The starting design is a nanobody that sits against a GntR family transcriptional regulator from Cupriavidus, making most of its contacts through CDR3. All structures and effects on binding described here are computed rather than measured, and may be mistaken.

Target sequence: MAARLDNFSELARRRGMTPASERVAFERRRATTQEAAALALPDADEIVRLTRLRKADGQIFWMDVTTLALAVLPDASAIGESLYAYLERIGKPVLRVTEKLRAIVATEELAARLGIEPGEPLLHIRRTGYTHDDQPVELTDAYYLNDFYELTP

Starting nanobody, numbered sequentially rather than by an antibody scheme: EVQLVESGGGLVQPGGSLRLSCAASGRTDNTILYGWFRQAPGKGRELVASIIVSSGNTYYPDSVEGRFTISRDNAKRMVYLQMNSLRAEDTAVYYCAAARQLGGGLFRFYWGQGTQVTVSS

Predicted structure:
Amino acid sequence: MAARLDNFSELARRRGMTPASERVAFERRRATTQEAAALALPDADEIVRLTRLRKADGQIFWMDVTTLALAVLPDASAIGESLYAYLERIGKPVLRVTEKLRAIVATEELAARLGIEPGEPLLHIRRTGYTHDDQPVELTDAYYLNDFYELTP
Amino acid sequence: EVQLVESGGGLVQPGGSLRLSCAASGRTDNTILYGWFRQAPGKGRELVASIIVSSGNTYYPDSVEGRFTISRDNAKRMVYLQMNSLRAEDTAVYYCAAARQLGGGLFRFYWGQGTQVTVSS
Repeated sequence: MAARLDNFSELARRRGMTPASERVAFERRRATTQEAAALALPDADEIVRLTRLRKADGQIFWMDVTTLALAVLPDASAIGESLYAYLERIGKPVLRVTEKLRAIVATEELAARLGIEPGEPLLHIRRTGYTHDDQPVELTDAYYLNDFYELTP
Repeated sequence: EVQLVESGGGLVQPGGSLRLSCAASGRTDNTILYGWFRQAPGKGRELVASIIVSSGNTYYPDSVEGRFTISRDNAKRMVYLQMNSLRAEDTAVYYCAAARQLGGGLFRFYWGQGTQVTVSS
């Protein structure tokens, strides 16, 4: 995650753009069965979902939707500049990740969140971050938009 | 640029089979995924098969699971879609796609021109 953001910033600047990240949502709800299993939580335990946009010059390049146990992140303002730095500060550093990649098409809901047309192709990477003793600490669904930037000859 | 050229579409009876081919040329380095999408008249585009280049893992939506198979021949730079037990609802233009990783969280999809598949009595 952090290395990808660093590489993004460098590439965006080479395109003459200004990179930015924006936190656009923080919601609290009960976990689905799949979320609880992925985070090793009791069924329907409380989780938070943090939505962040990675942008350059106002254009969205990808969106991270991160799910964590409520106890891990009760207050979104505590994060500061980096979720992984925050997790390290609270003694739950991300030491290992797994990733699964798929192509999807944007549903109406996802397209509206991303400012694109339904049916647009996206890459979806689901990442699980593990801390001490291989305990899962965060689950991130990252949605990467098709890059339309062209360097005209 | 990646160039993708589909072939193998046509008219087929319900229950029949077709094999679509996609020839990939040009800049294919850093391609992470090939896929087949389809679009029927008046409907949105839908993914029907994909294959991850590094792992060979495939994905199919429920609507085609068990009937369609994506495969690659890396030496020939070909991607295939074997379509069996075709139904009228499979009628669509089928597009080959490639997703290339550009670095820094940037990806680009490339498309062929499409090939028509018509399933009709």

Binder I32, L33, F37, I52 and Y59 lie along the target strand running from L101 to V105. Binder A99, F107, F109 and W111 cover a largely hydrophobic patch formed by target P121, L122, L123 and Y144, while binder L106 reaches target F8, L11 and F61. The target loop around N146 and D147 supplies hydrogen bonds and a salt bridge to binder R108. This design is the initial reference. Every change is made in the binder, and a mutant replaces the reference only by improving on it.

L106R+F107L is predicted to be strongly damaging. Position 106 leaves its hydrophobic partners for target N146, while L107 keeps target L123 but loses Y144 and the backbone hydrogen bond with D147. The nanobody also shifts. Either the new charge or the missing ring could be responsible.

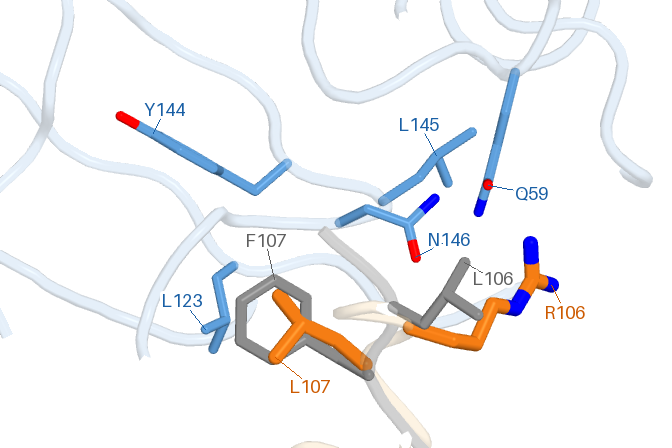
L106R+F107L near target L123, Y144 and N146, with the old binder laid onto the new pose, old side chains gray, new ones orange and target residues blue. The close-ups each come from a single predicted structure, whose polar contacts are dashed; some don't hold up in repeat predictions, and the text doesn't count them.

The mutant G103A+G104L is predicted to be damaging. Both glycines only graze the target, whereas L104 rests against target L11 and makes a backbone hydrogen bond to R15. The pose moves, and binder L106 loses target F8 and L11, suggesting that the new contacts displace established ones.

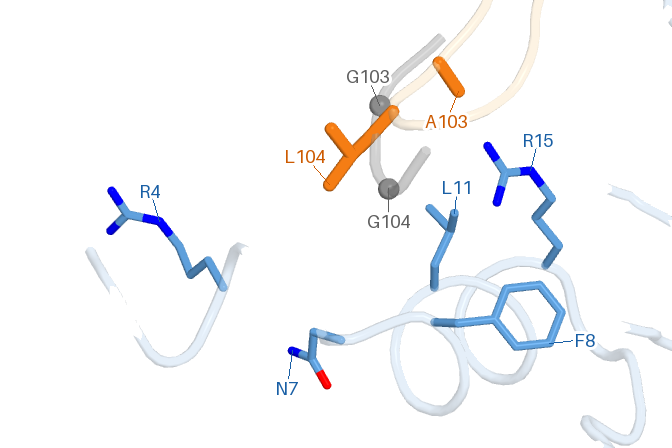
G103A+G104L beside target F8, L11 and R15.

For G104T+F107Y, the predicted effect is damaging. Y107 preserves the contacts of the phenylalanine, and T104 settles against target R4 and N7, but binder L106 loses target F8. That loss may matter, although the two changes cannot be judged separately.

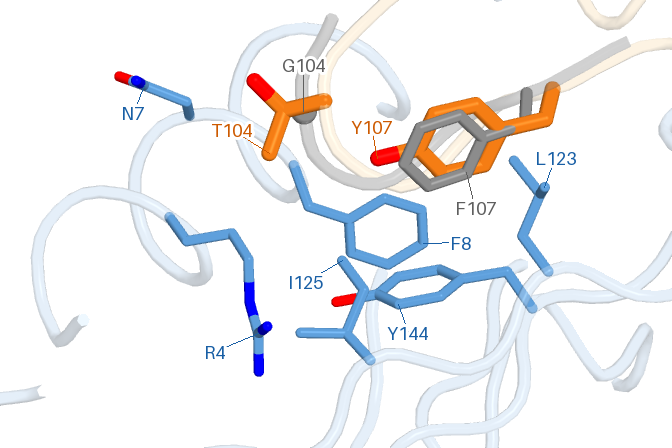
G104T+F107Y with target R4, N7, L123 and Y144.

G103A+G104P is predicted to be tolerated, leaving binding about level. A103 barely reaches the target, while P104 meets target N7. Binder L106 exchanges target L11 for D147 and L151, and binder R108 loses its hydrogen bond to target Y149. Gains and losses appear to balance, and the reference stays.

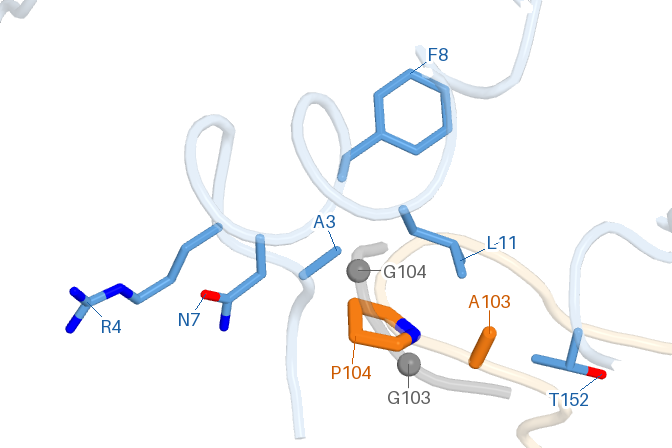
G103A+G104P near target N7, L11 and T152.

Shortening a CDR2 side chain with I52V is predicted to be tolerated, with no clear gain. Valine still reaches target L101, so this hydrophobic contact apparently does not need the extra carbon of isoleucine.

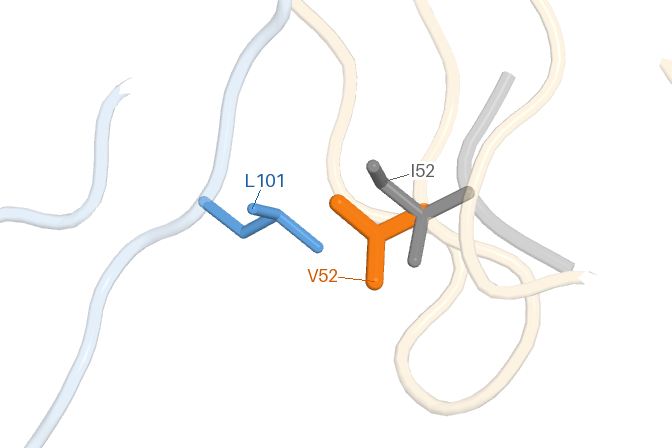
I52V next to target L101.

G104L+F109N is predicted to be severely damaging. No reliable placement of the nanobody emerges, so there are no new contacts to inspect. In the reference, F109 covers target P121, L122 and L123, and a small polar asparagine is plausibly a poor substitute there, though L104 may contribute.

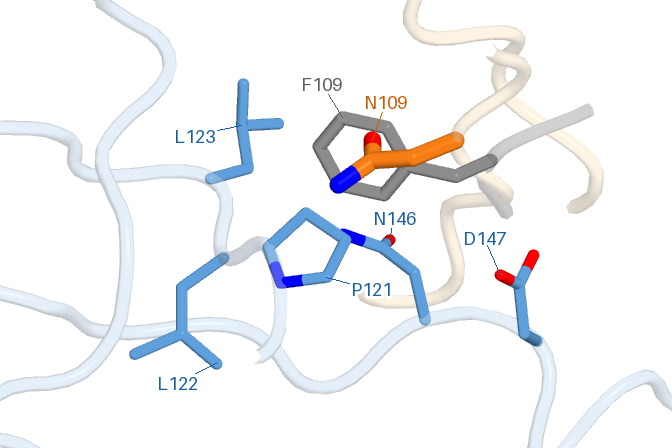
The F109N site with target P121, L122, L123 and N146.

The pair G105N+R108K is predicted to be damaging. N105 fits more closely against target W62 and Y144 than glycine does, but K108 loses the salt bridge to target D147 and the hydrogen bonds to the backbone of D147 and Y149. Lysine keeps the charge of arginine without its broad array of hydrogen bond donors, which may explain part of the cost.

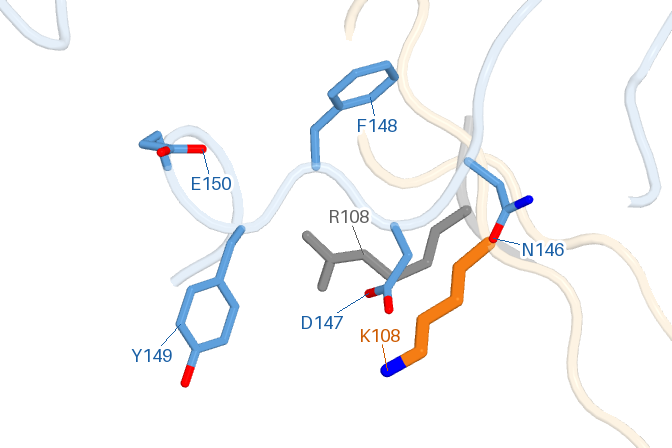
R108K beside target N146, D147 and Y149.

L33G, in CDR1, is predicted to be highly damaging. The leucine rests on target A103, and without it the complex has no dependable pose. Glycine removes a hydrophobic contact and loosens the backbone, either of which could unsettle binding.

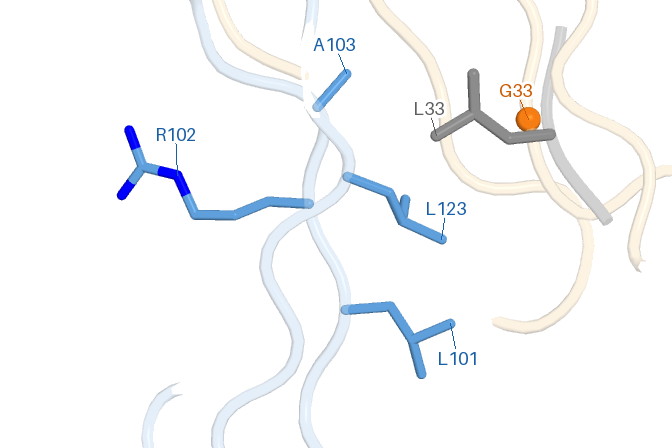
The L33G site with target L101, R102, A103 and L123.

L106I is predicted to be advantageous. Isoleucine retains target F8, L11 and F61 and adds a contact with D147. It has the size and hydrophobicity of leucine but branches closer to the backbone, so the gain probably comes from shape. This mutant becomes the reference, and I106 is carried forward.

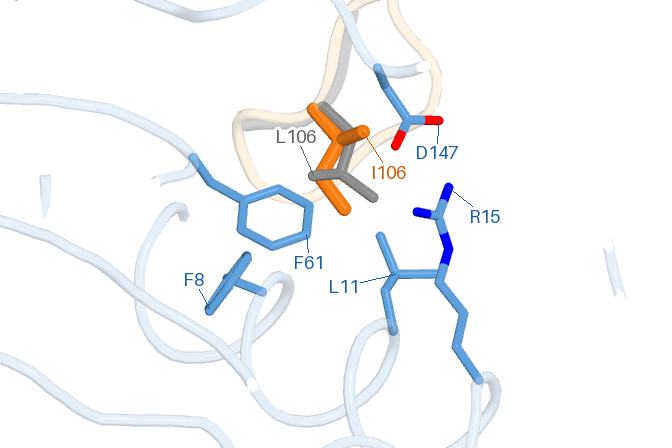
L106I among target F8, L11, F61 and D147.

Against this reference, F109Y is predicted to be tolerated, with little net effect. The ring stays on target P121, L122 and N146 and gains a hydrogen bond to the L122 backbone, but gives up target A103 and L123. The trade appears even, and F109 is kept.

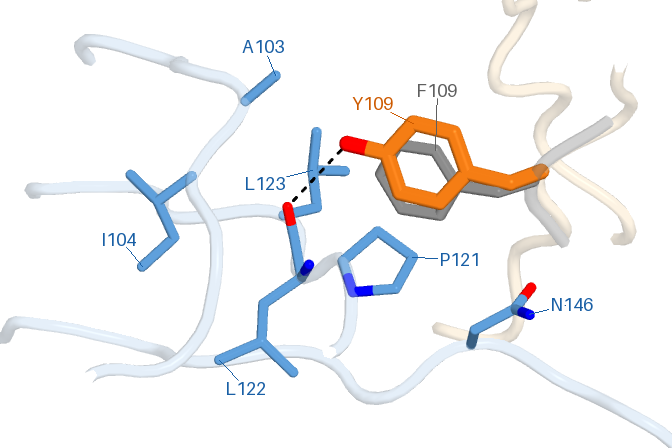
F109Y with target A103, P121, L122, L123 and N146.

The prediction for R108E+F109T is that it is severely damaging. The mutant cannot be placed on the target with confidence. Glutamate would put a negative charge where arginine pairs with target D147, and threonine would strip the ring from the hydrophobic patch. Both are plausible causes.

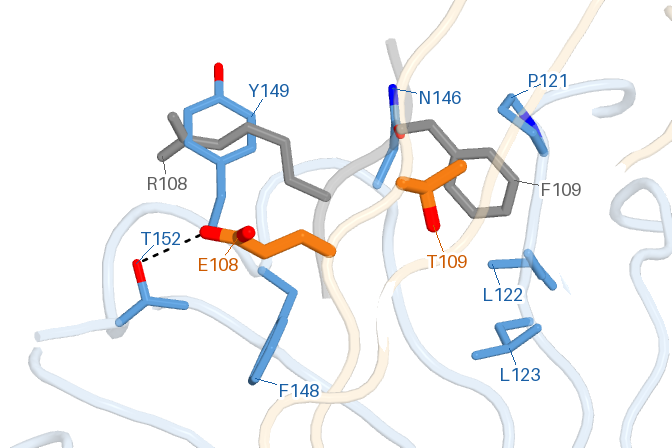
The R108E+F109T sites near target P121, L123, N146 and Y149.

Y59I+G104N is predicted to be tolerated, neither helping nor hurting appreciably. I59 still lies against target R102 but loses the hydrogen bond that tyrosine makes to it. N104 touches target N7 and forms a backbone hydrogen bond with D6, perhaps compensating. Neither change is adopted.

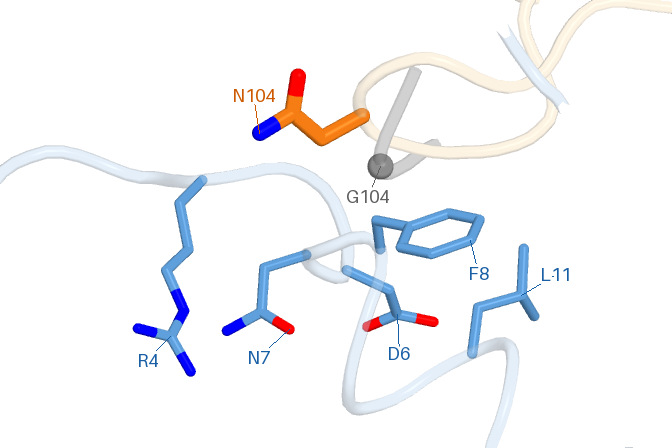
G104N beside target D6, N7 and F8.

Combining L33F+I52V is predicted to be damaging. F33 keeps target A103 but loses R102, which leucine also touches in the current reference, while V52 stays on target L101. Because I52V alone is tolerated in the starting design, the bulky ring at 33 is the likelier cause.

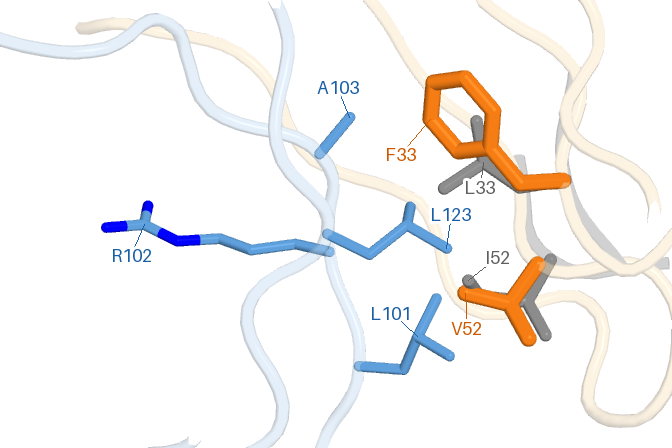
L33F+I52V along target L101, R102 and A103.

G105M is predicted to be strongly damaging. Methionine presses against target R4, W62 and Y144, which glycine only brushes, and no attractive contact disappears. The contacts do not explain this result; the loop may need the small size or backbone freedom of glycine.

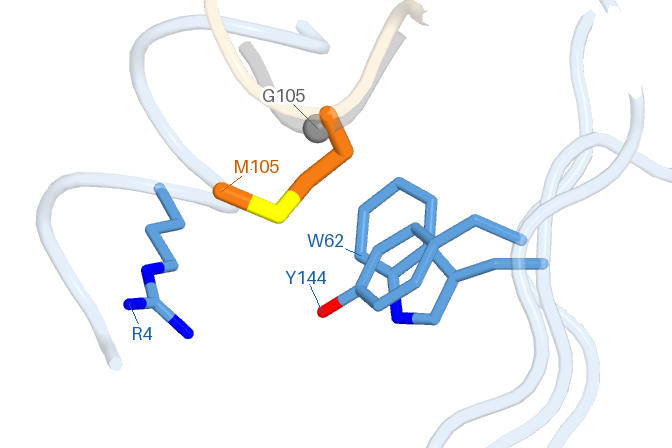
G105M with target R4, W62 and Y144.

On its own, G103A is predicted to be highly damaging. A glancing contact moves from target L11 to R15, and binder I32 gains target L101, neither of which accounts for the drop. Since the same change is tolerated alongside P104 in the starting design, its cost may depend on the conformation of the surrounding loop.

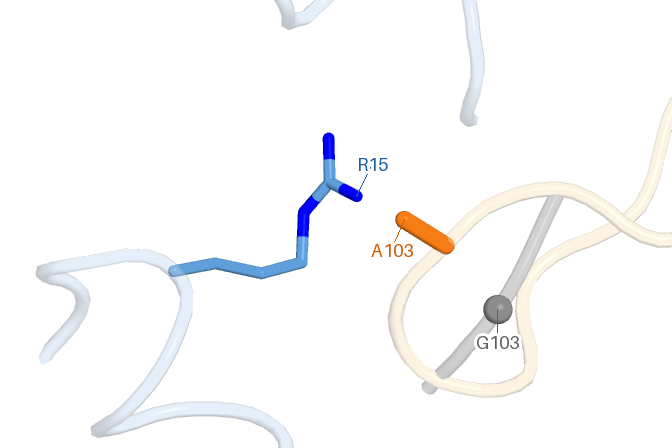
G103A near target R15, with the old binder laid onto the new pose.

A99V+G104P is predicted to be advantageous. P104 nestles against N7, F8 and L11 of the target helix, where glycine makes only light contact. Meanwhile, position 99 loses target L123 and finds no steady partner, binder I106 loses target L11, and binder R108 loses its hydrogen bond to the backbone of target D147 but escapes the like charge of target R15. Proline may both fill space and stiffen the loop, although its share cannot be separated from that of valine. Both changes enter the reference.

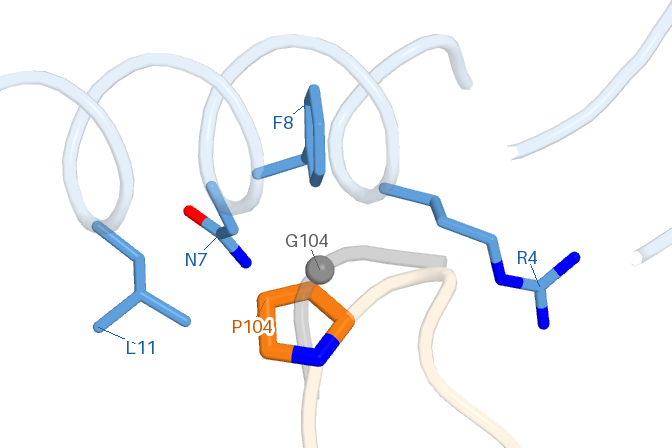
G104P with target R4, N7, F8 and L11.

The best design overall is therefore A99V+G104P+L106I, predicted to be far better than the start, with a confidently modelled interface. In the final model, binder P104 covers target N7, F8 and L11, while binder I106 lies against target D147 and L151.

Final sequence: EVQLVESGGGLVQPGGSLRLSCAASGRTDNTILYGWFRQAPGKGRELVASIIVSSGNTYYPDSVEGRFTISRDNAKRMVYLQMNSLRAEDTAVYYCAAVRQLGPGIFRFYWGQGTQVTVSS

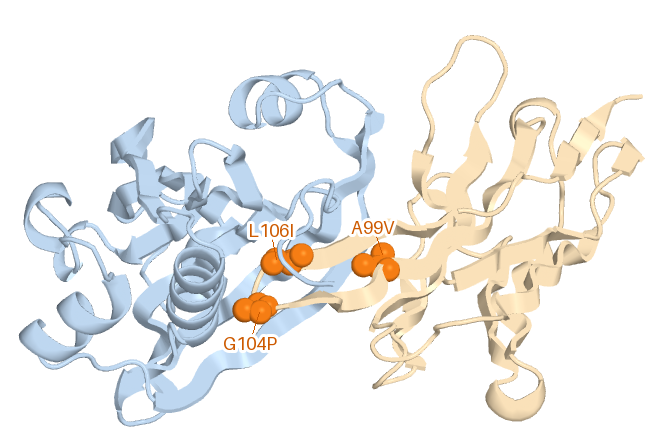
The whole final complex, with the target pale blue, the binder pale orange and the side chains of A99V+G104P+L106I as orange spheres.

For this target, the predictions favor a binder whose CDR3 pairs hydrophobic coverage with a polar anchor. Aromatic rings at binder 107 and 109 cover the patch formed by target P121 to L123 and Y144, with phenylalanine retained at 107 and either phenylalanine or tyrosine at 109. Between them, arginine at 108 pairs with target D147. Isoleucine is preferred at binder 106, and proline at 104, together with valine at 99, suits the loop as it meets the target helix. Along the target strand, binder 33 favors leucine, while 52 accepts isoleucine or valine.

The predictions argue against removing or enlarging the side chain at binder 33, and against replacing the glycines at 103 and 105, even where a larger residue adds contacts. On the less direct evidence of paired changes, they also disfavor a charge at 106, lysine or glutamate at 108, and the loss of either aromatic ring.